# Side-chain replacements in a minibinder against molybdopterin molybdenumtransferase

An aspartate stands out near the end of a helix rich in leucine and proline on the target, molybdopterin molybdenumtransferase from Streptomyces. An 86-residue minibinder is modelled across this helix and its neighbours. Every structure and binding effect described here is computed, not measured.

Target sequence: MPGPRVRVLVTGDELVRTGRPGPGRVRDALGPLLPPLIDGLGGETTDVRHVPDHPARSLATAIHTTSDTDVTVVTGSTSVGATDQLRVLLAESGARWIVDTVACRPGHPQLLAQLPNGHWILGLPGNPYAALTAAHTLLAPLLAGLTGRPLPALPRIPLAGDIRTAPGRTRLLPVTWDGATARPVGGHRPAFLHGAALADALAAVPPHWSAGDPVPLILLS

Starting binder: MKTYAEYFDEVLEAFKDIVPESQEQAQAVLVMLATAVRDSKNRGFPRKDVDAGKKATEKNLDIYKKYFPDDKAFQAGIEKRIALLD

This is the structural model for those sequences.
């Protein structure tokens, strides 16, 4: 059964990346990675386009080019610029803001808006791990809602350990569990990626959490 | 329209020239790749597409090991993820 149709716009300086990457650089792998991720979450990827930083109207043109899609996912090769450009463009287009920054760590600079014509725009951070987190916390619920499917059940498991909460934010913390209790793995950046590789899930730890309270788990395995 | 195998081959090509100063990005690519393959498996994608993604994850891990041989904990974490795809 076909899912909601998703177009991906990867922002960045594509002209610099048409040849072999220079020393110390990595080609943008996010464009090739997003379609399998989206399809695994229940969407159907229809197109992946790279949108250059220049000329400045390139992103606006790409967003307003109508296609047979329900959702446009916008992300970039650098973590900061794409979201800011997108906010300006969405404001100019009269979009209705649904999510402007998620109160979680990591994944904070996500956005979700609806254009006046009903088209959904989802902005993901350019950092691949933050984009992965956002895909599971924002894109997956959007795709489920568009198909009339229930949201994926999040198991709630007691979380043990001496864990500092994030004031005013839900902390996304890599954990393992033994069937009854979740326990943190990893720590700081970049240790978060280490922990995510070893973890069974991301625990969504609210600011008011007390040791031993259950938390929702976003499964990674 | 590209197949899943073609997308995974593109990830391998993009990753082939990775150099050591990009360790955090290399880790992110491997975690994303393994997670995308798991999601595809859990949604019942054809076994050949899951196998193509598993193979791509293994090849990208081999490249990672060449540049970051001492990062044994991360390597083992990805190996665990790969084993769960069987």
């Amino acid at each position: 059964m076909p899912g909601p149709r998703v177009r991906v716009l990867v922002t960045g300086d594509e002209l610099v990346r048409t040849g072999r990457p220079g020393p110390g650089r990595v080609r943008d792998a996010l464009g090739p990675l997003l379609p399998p991720l989206i399809d695994g979450l229940g969407g159907e990827t229809t197109d992946v386009r790279h949108v250059p930083d220049h000329p400045a109207r390139s992103l606006a043109t790409a967003i307003h080019t109508t296609s047979d899609t329900d959702v446009t996912v916008v992300t970039g090769s650098t973590s900061v610029g794409a979201t800011d450009q997108l906010r300006v463009l969405l404001a100019e287009s009269g979009a209705r803001w649904i999510v402007d920054t998620v109160a979680c760590r990591p994944g904070h600079p996500q956005l979700l808006a609806q254009l006046p014509n009903g088209h959904w725009i989802l902005g993901l951070p350019g950092n691949p791990y933050a984009a992965l987190t956002a895909a599971h916390t924002l894109l997956a619920p959007l795709l489920a809602g568009l198909t009339g499917r229930p949201l994926p059940a999040l198991p709630r498991i007691p979380l043990a350990g001496d864990i500092r909460t994030a004031p005013g934010r839900t902390r996304l913390l890599p954990v393992t569990w033994d069937g009854a209790t979740a326990r943190p793995v990893g720590g700081h950046r970049p240790a978060f990626l280490h922990g995510a590789a070893l973890a069974d899930a991301l625990a969504a730890v609210p600011p008011h959490w007390s040791a031993g309270d259950p938390v929702p788990l976003i499964l990674l395995s | 329209m590209k197949t899943y195998a073609e997308y995974f081959d593109e990830v391998l090509e993009a990753f082939k020239d990775i150099v050591p100063e990009s360790q955090e990005q290399a880790q992110a690519v491997l975690v994303m790749l393994a997670t995308a393959v798991r999601d595809s498996k859990n949604r019942g994608f054809p076994r050949k597409d899951v196998d193509a993604g598993k193979k791509a994850t293994e090849k990208n891990l081999d490249i990672y090991k060449k540049y970051f041989p001492d990062d044994k904990a991360f390597q083992a974490g990805i190996e665990k993820r790969i084993a769960l795809l069987d």

That aspartate, target Asp39, hydrogen-bonds to Tyr4 on binder helix 1. Binder helix 2 covers target Leu30, Leu33, Leu37 and Leu132, while helix 4 meets target His194 and Ala197. Each variant replaces binder residues in the working design, the best so far, and is compared with it.

## 1. Q25N+A28G

On binder helix 2, Gln25 grazes target Val26, and Ala28 rests against target Pro128, Tyr129 and Leu193. Variant Q25N+A28G -> a large gain in predicted affinity. Both replacements enter the working design.

Asn25 now brushes target Asn127 and Pro128, and Gly28 only skims Pro128 and Leu193. Smaller residues may let the helix settle with less crowding, though their separate contributions are unknown.

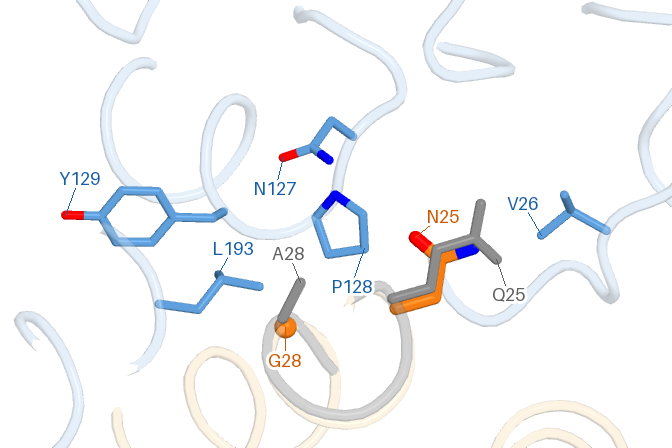
Q25N+A28G, with old side chains in gray, new in orange, and target Val26, Asn127, Pro128, Tyr129 and Leu193 in blue. Only one of the repeated predictions is pictured each time, with dashes for its possible hydrogen bonds; the text goes by what most predictions agree on, which may be fewer bonds.

## 2. Y7R+Q27K

Binder Tyr7, on helix 1, lies across target Pro32, Pro35 and Pro36. Gln27, on helix 2, touches target Leu193 and hydrogen-bonds to His194. Should the binder carry Y7R+Q27K, its affinity for the target is predicted to fall sharply. The working design stands.

Arg7 forms a salt bridge with target Asp39 and a hydrogen bond to the Thr45 backbone, but leaves Pro32. Lys27 lacks the bond to target His194. Losing that bond, or a ring well suited to proline surfaces, may outweigh the new polar contacts.

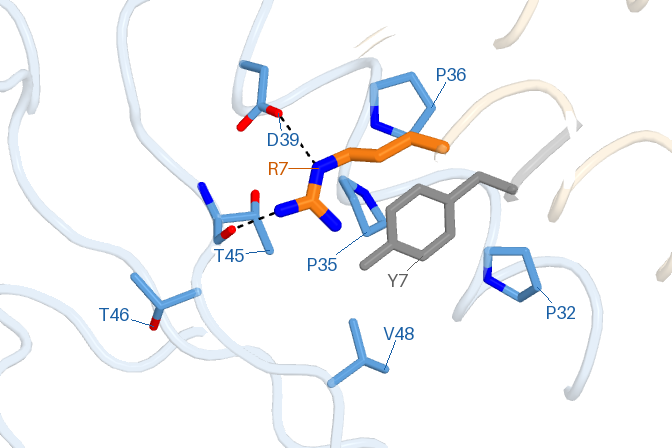
Y7R beside target Pro32, Pro35, Pro36, Asp39 and Thr45.

## 3. D39A

The binder's own Asp39, on helix 2, sits against target Gly40 and hydrogen-bonds to target His136. With D39A, the modelled affinity of the binder for the target rises, and the replacement is kept.

Ala39 stays against Gly40 without the hydrogen bond, and binder Val31 picks up target Leu132. Stripping water from a carboxylate beside this largely nonpolar patch probably costs more than the bond repays.

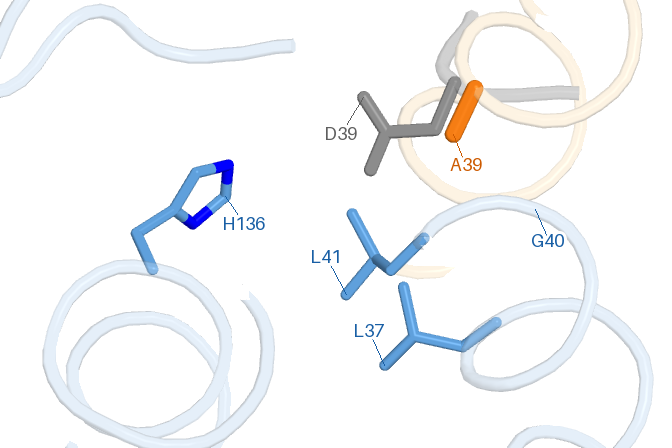
D39A among target Leu37, Gly40, Leu41 and His136.

## 4. I78V

Binder Ile78, on helix 4, makes glancing contact with target Ala197. If I had to sum up the predicted effect of I78V in a word, it'd be neutral. Ile78 stays.

Valine touches Ala197 just as lightly, which suggests that the extra carbon of isoleucine adds little here.

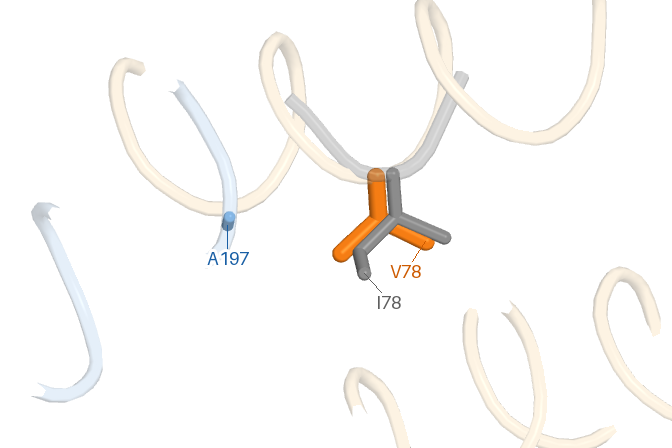
I78V next to target Ala197.

## 5. M32F

Binder Met32 reaches from helix 2 to target Leu30, Leu33, Ala131 and Leu132. M32F versus the working design -> better predicted binding. Phe32 is carried forward.

The ring keeps those partners and adds target Leu34, Leu37 and Pro128. Nearby, binder Asn25 gains a hydrogen bond to target Asn127. A broad, rigid side chain likely fills this hydrophobic pocket more completely than flexible methionine.

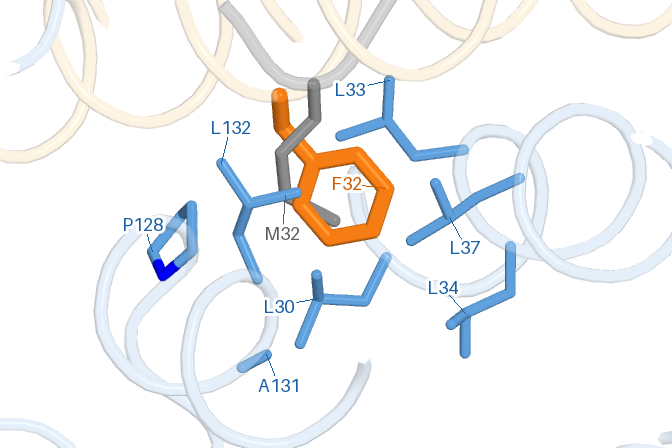
M32F with target Leu30, Leu33, Leu34, Leu37, Pro128, Ala131 and Leu132.

## 6. A14H+D17W

On binder helix 1, Ala14 touches target Arg27 and Ala29, while Asp17 meets target Pro21 and forms a salt bridge with Arg27. Variant A14H+D17W -> roughly parity in predicted affinity. Neither replacement is kept.

His14 hydrogen-bonds to target Arg27 and extends to target Arg17, Asp28 and Pro32. Trp17 spreads along the target loop from Gly19 to Pro21, giving up the salt bridge. The added surface may merely offset the lost charge pair, or this edge may contribute little.

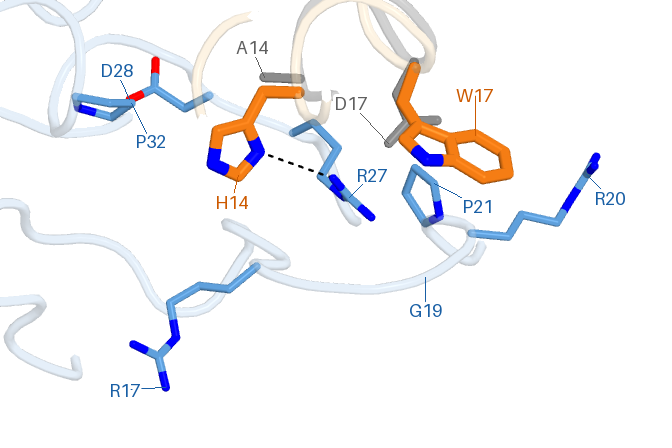
A14H+D17W near target Arg17, Gly19, Arg20, Pro21, Arg27, Asp28 and Pro32.

## 7. A73E

Binder Ala73, on helix 4, leans on target His194. Should the binder carry A73E, its affinity is expected to hold steady. The working design keeps alanine.

Glu73 contacts target Leu198 instead and finds no charged partner, so this looks like an even exchange of peripheral contacts.

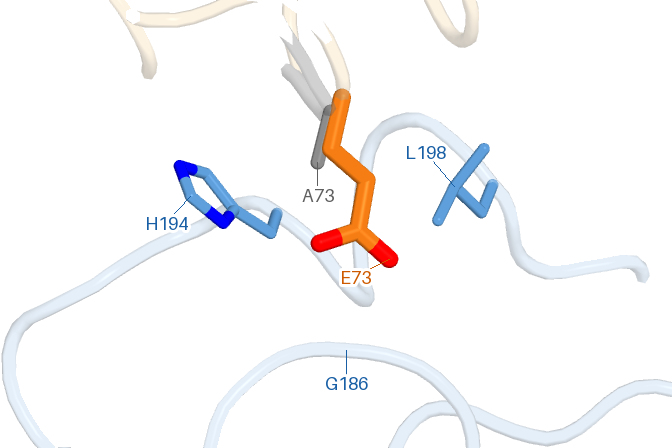
A73E with target Gly186, His194 and Leu198.

## 8. D17I+F74T

Binder Asp17 pairs with target Arg27 and touches Pro21. On helix 4, binder Phe74 covers target Leu193, His194 and Ala197. With D17I+F74T, the computed affinity stays about where it was, and the pair is set aside.

Ile17 retains only packing against target Arg27, and Thr74 only against Ala197. Meanwhile, binder Glu24 reaches target Leu193, and binder Val31 reaches target Tyr129 and Leu132. These helix 2 contacts may compensate for the missing salt bridge and ring.

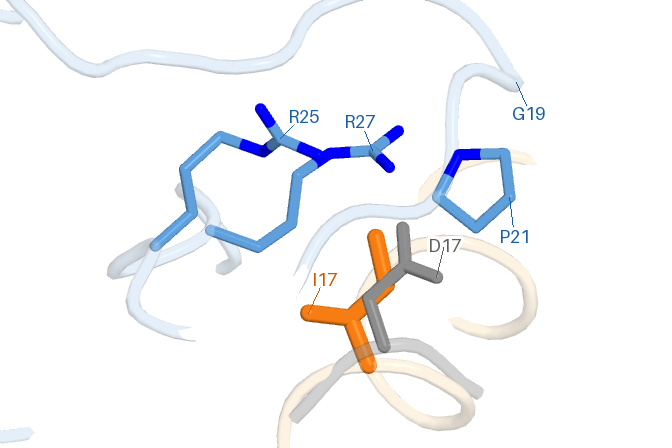
D17I beside target Gly19, Pro21, Arg25 and Arg27.

## 9. R81K

Binder Arg81, on helix 4, hydrogen-bonds to the target backbone at Ala196, Ala197 and Ala199. In a word, the prediction for R81K is neutral. Arg81 remains.

Lys81 still lies against target Ala197 but bonds only to Ala199. A long, positive side chain near these carbonyls may be enough, without arginine's fuller network.

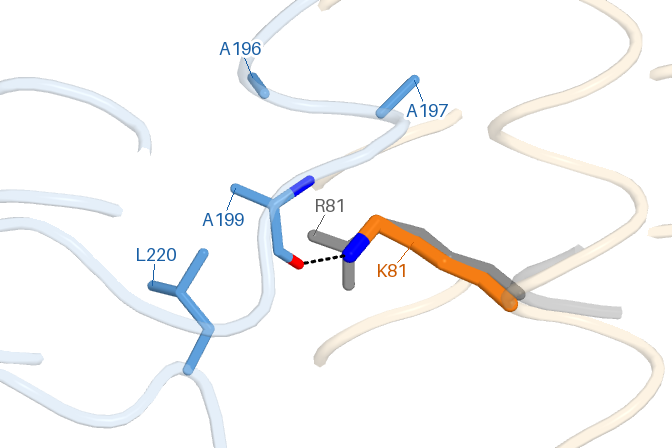
R81K with target Ala196, Ala197, Ala199 and Leu220.

## 10. Y7M+G77K

Binder Tyr7 now rests on target Pro32, Pro35 and Val48. Gly77, on binder helix 4, just reaches target Ala197 and Leu198. Y7M+G77K versus the working design -> far worse predicted binding. Both are dropped.

The binder cannot be placed reliably on the target, so contacts offer no explanation. Removing the ring from the prolines, or crowding a lysine into glycine's space, could be responsible.

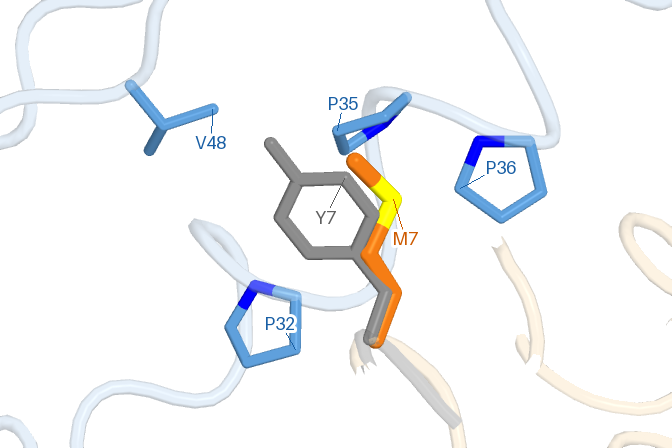
Y7M with target Pro32, Pro35, Pro36 and Val48.

## 11. R43H

Binder Arg43, on helix 2, touches target Gly40 and Gly42 and hydrogen-bonds to the backbone of target Asp39. Variant R43H -> near parity in predicted affinity. The working design is unchanged.

His43 keeps only the Gly40 contact, and binder Phe45 also comes to touch that glycine. The bond from binder Asn25 to target Asn127 disappears as well, suggesting that neither lost hydrogen bond is decisive.

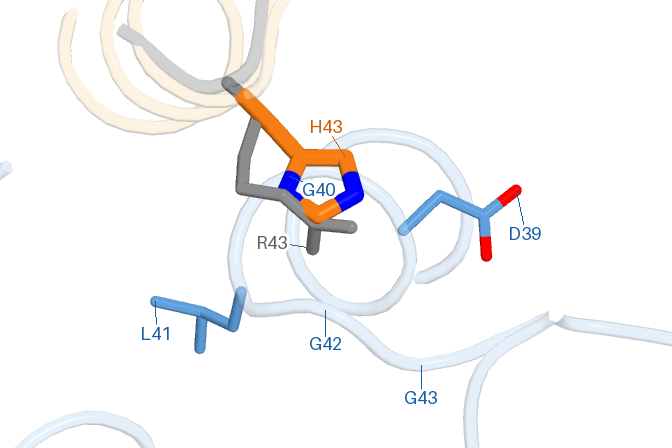
R43H along the target stretch from Asp39 to Gly43.

## 12. D86N

Asp86, the binder's C-terminal residue, has no lasting contact with the target. Should the binder carry D86N, its predicted affinity will be much the same. Asp86 is retained.

Asn86 is equally uninvolved, so the charge here is probably too remote to matter.

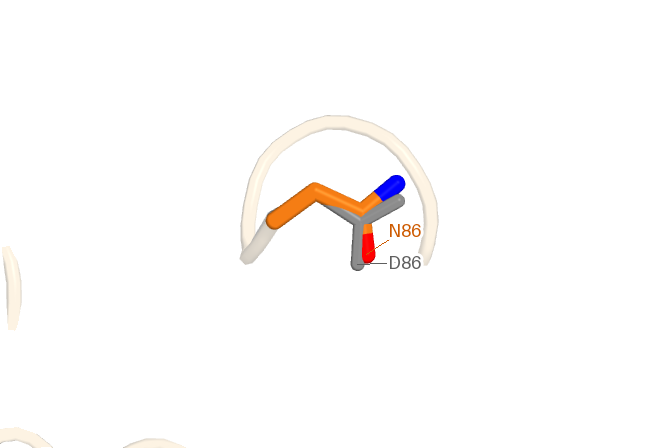
D86N, with no target residue near enough to draw.

## 13. Y4F+R38A

Binder Tyr4 lies against target Pro36 and Asp39, hydrogen-bonding to the latter. Binder Arg38, on helix 2, touches target Ser221. With Y4F+R38A, the modelled affinity falls steeply, and neither replacement is adopted.

Phe4 preserves the packing but lacks the hydroxyl for the hydrogen bond. Ala38 still touches Ser221, but a positive charge is gone from beside the target's C-terminus. Either loss could explain the drop, and this variant cannot separate them.

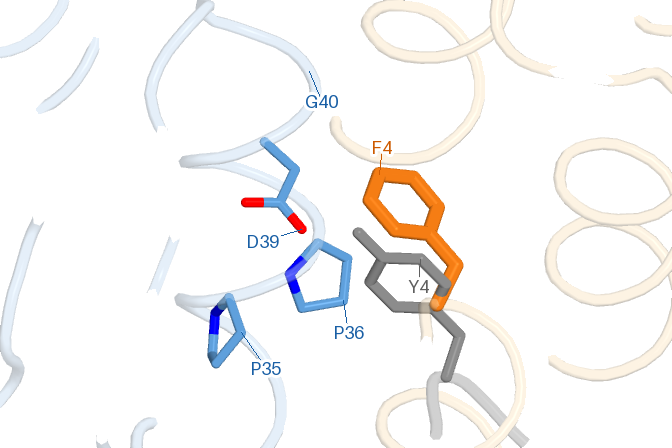
Y4F beside target Pro35, Pro36, Asp39 and Gly40.

## 14. G77W+I78Y

On binder helix 4, Gly77 skims target Ala197 and Leu198, and Ile78 rests on Ala197. Summed up briefly, the predicted binding of G77W+I78Y is much worse. The working design stays as it is.

The binder shifts, and neither ring holds a steady contact with the target. Binder Gln27 also parts from target Leu193. There is probably too little room for this much bulk against the target helix.

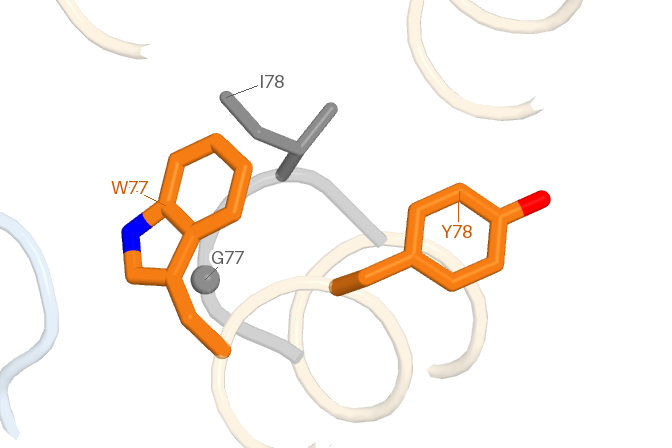
G77W+I78Y, with the previous binder laid onto the new pose and no target residue near enough to draw.

## 15. N25Q+A83K

Binder Asn25 hydrogen-bonds to target Asn127, while Ala83, on binder helix 4, has no regular target partner. N25Q+A83K versus the working design -> worse predicted binding. The pair is not kept.

Gln25 loses the bond and only grazes target Pro128, and Lys83 finds no steady contact. The longer amide is the likelier cause, perhaps through poorer fit, since variant 11 loses the same bond without penalty. An effect of Lys83 cannot be excluded.

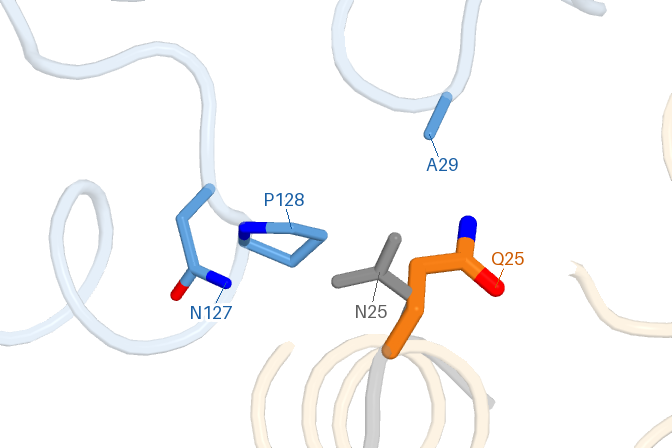
N25Q near target Ala29, Asn127 and Pro128.

## The resulting design

The best design overall carries Q25N+A28G+M32F+D39A. It is predicted to bind far better than the start, and its interface is modelled with confidence.

Final binder: MKTYAEYFDEVLEAFKDIVPESQENAQGVLVFLATAVRASKNRGFPRKDVDAGKKATEKNLDIYKKYFPDDKAFQAGIEKRIALLD

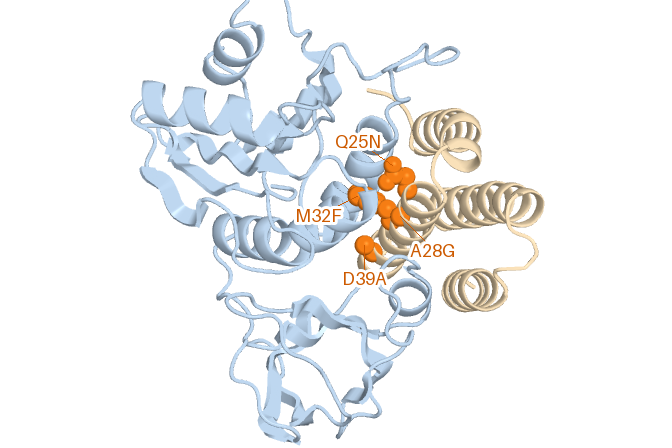
The whole final complex, with the target in pale blue, the binder in pale orange and side chains that differ from the start as orange spheres.

## What this target wants

On binder helix 2, the predictions favor phenylalanine at position 32, filling the target's leucine-rich pocket, and alanine over aspartate at 39, facing target Gly40. Each is supported by a single replacement. They also favor compact Asn25 and Gly28 near target Pro128, although that gain belongs to the pair.

On helix 1, they favor keeping Tyr4 bonded to target Asp39 and Tyr7 over the target prolines. Binder Gln27, Arg38 and Gly77 also seem worth preserving, though the evidence for all these positions comes from paired replacements. The changes tried at binder positions 14, 17, 43, 73, 74, 81 and 86, and valine at 78, leave predicted affinity about level even where contacts are added.

The predictions thus favor a filled hydrophobic pocket flanked by small residues. They argue against a carboxylate at binder position 39, against giving up the helix 1 tyrosines, and against bulk where helix 4 passes close to target Ala197.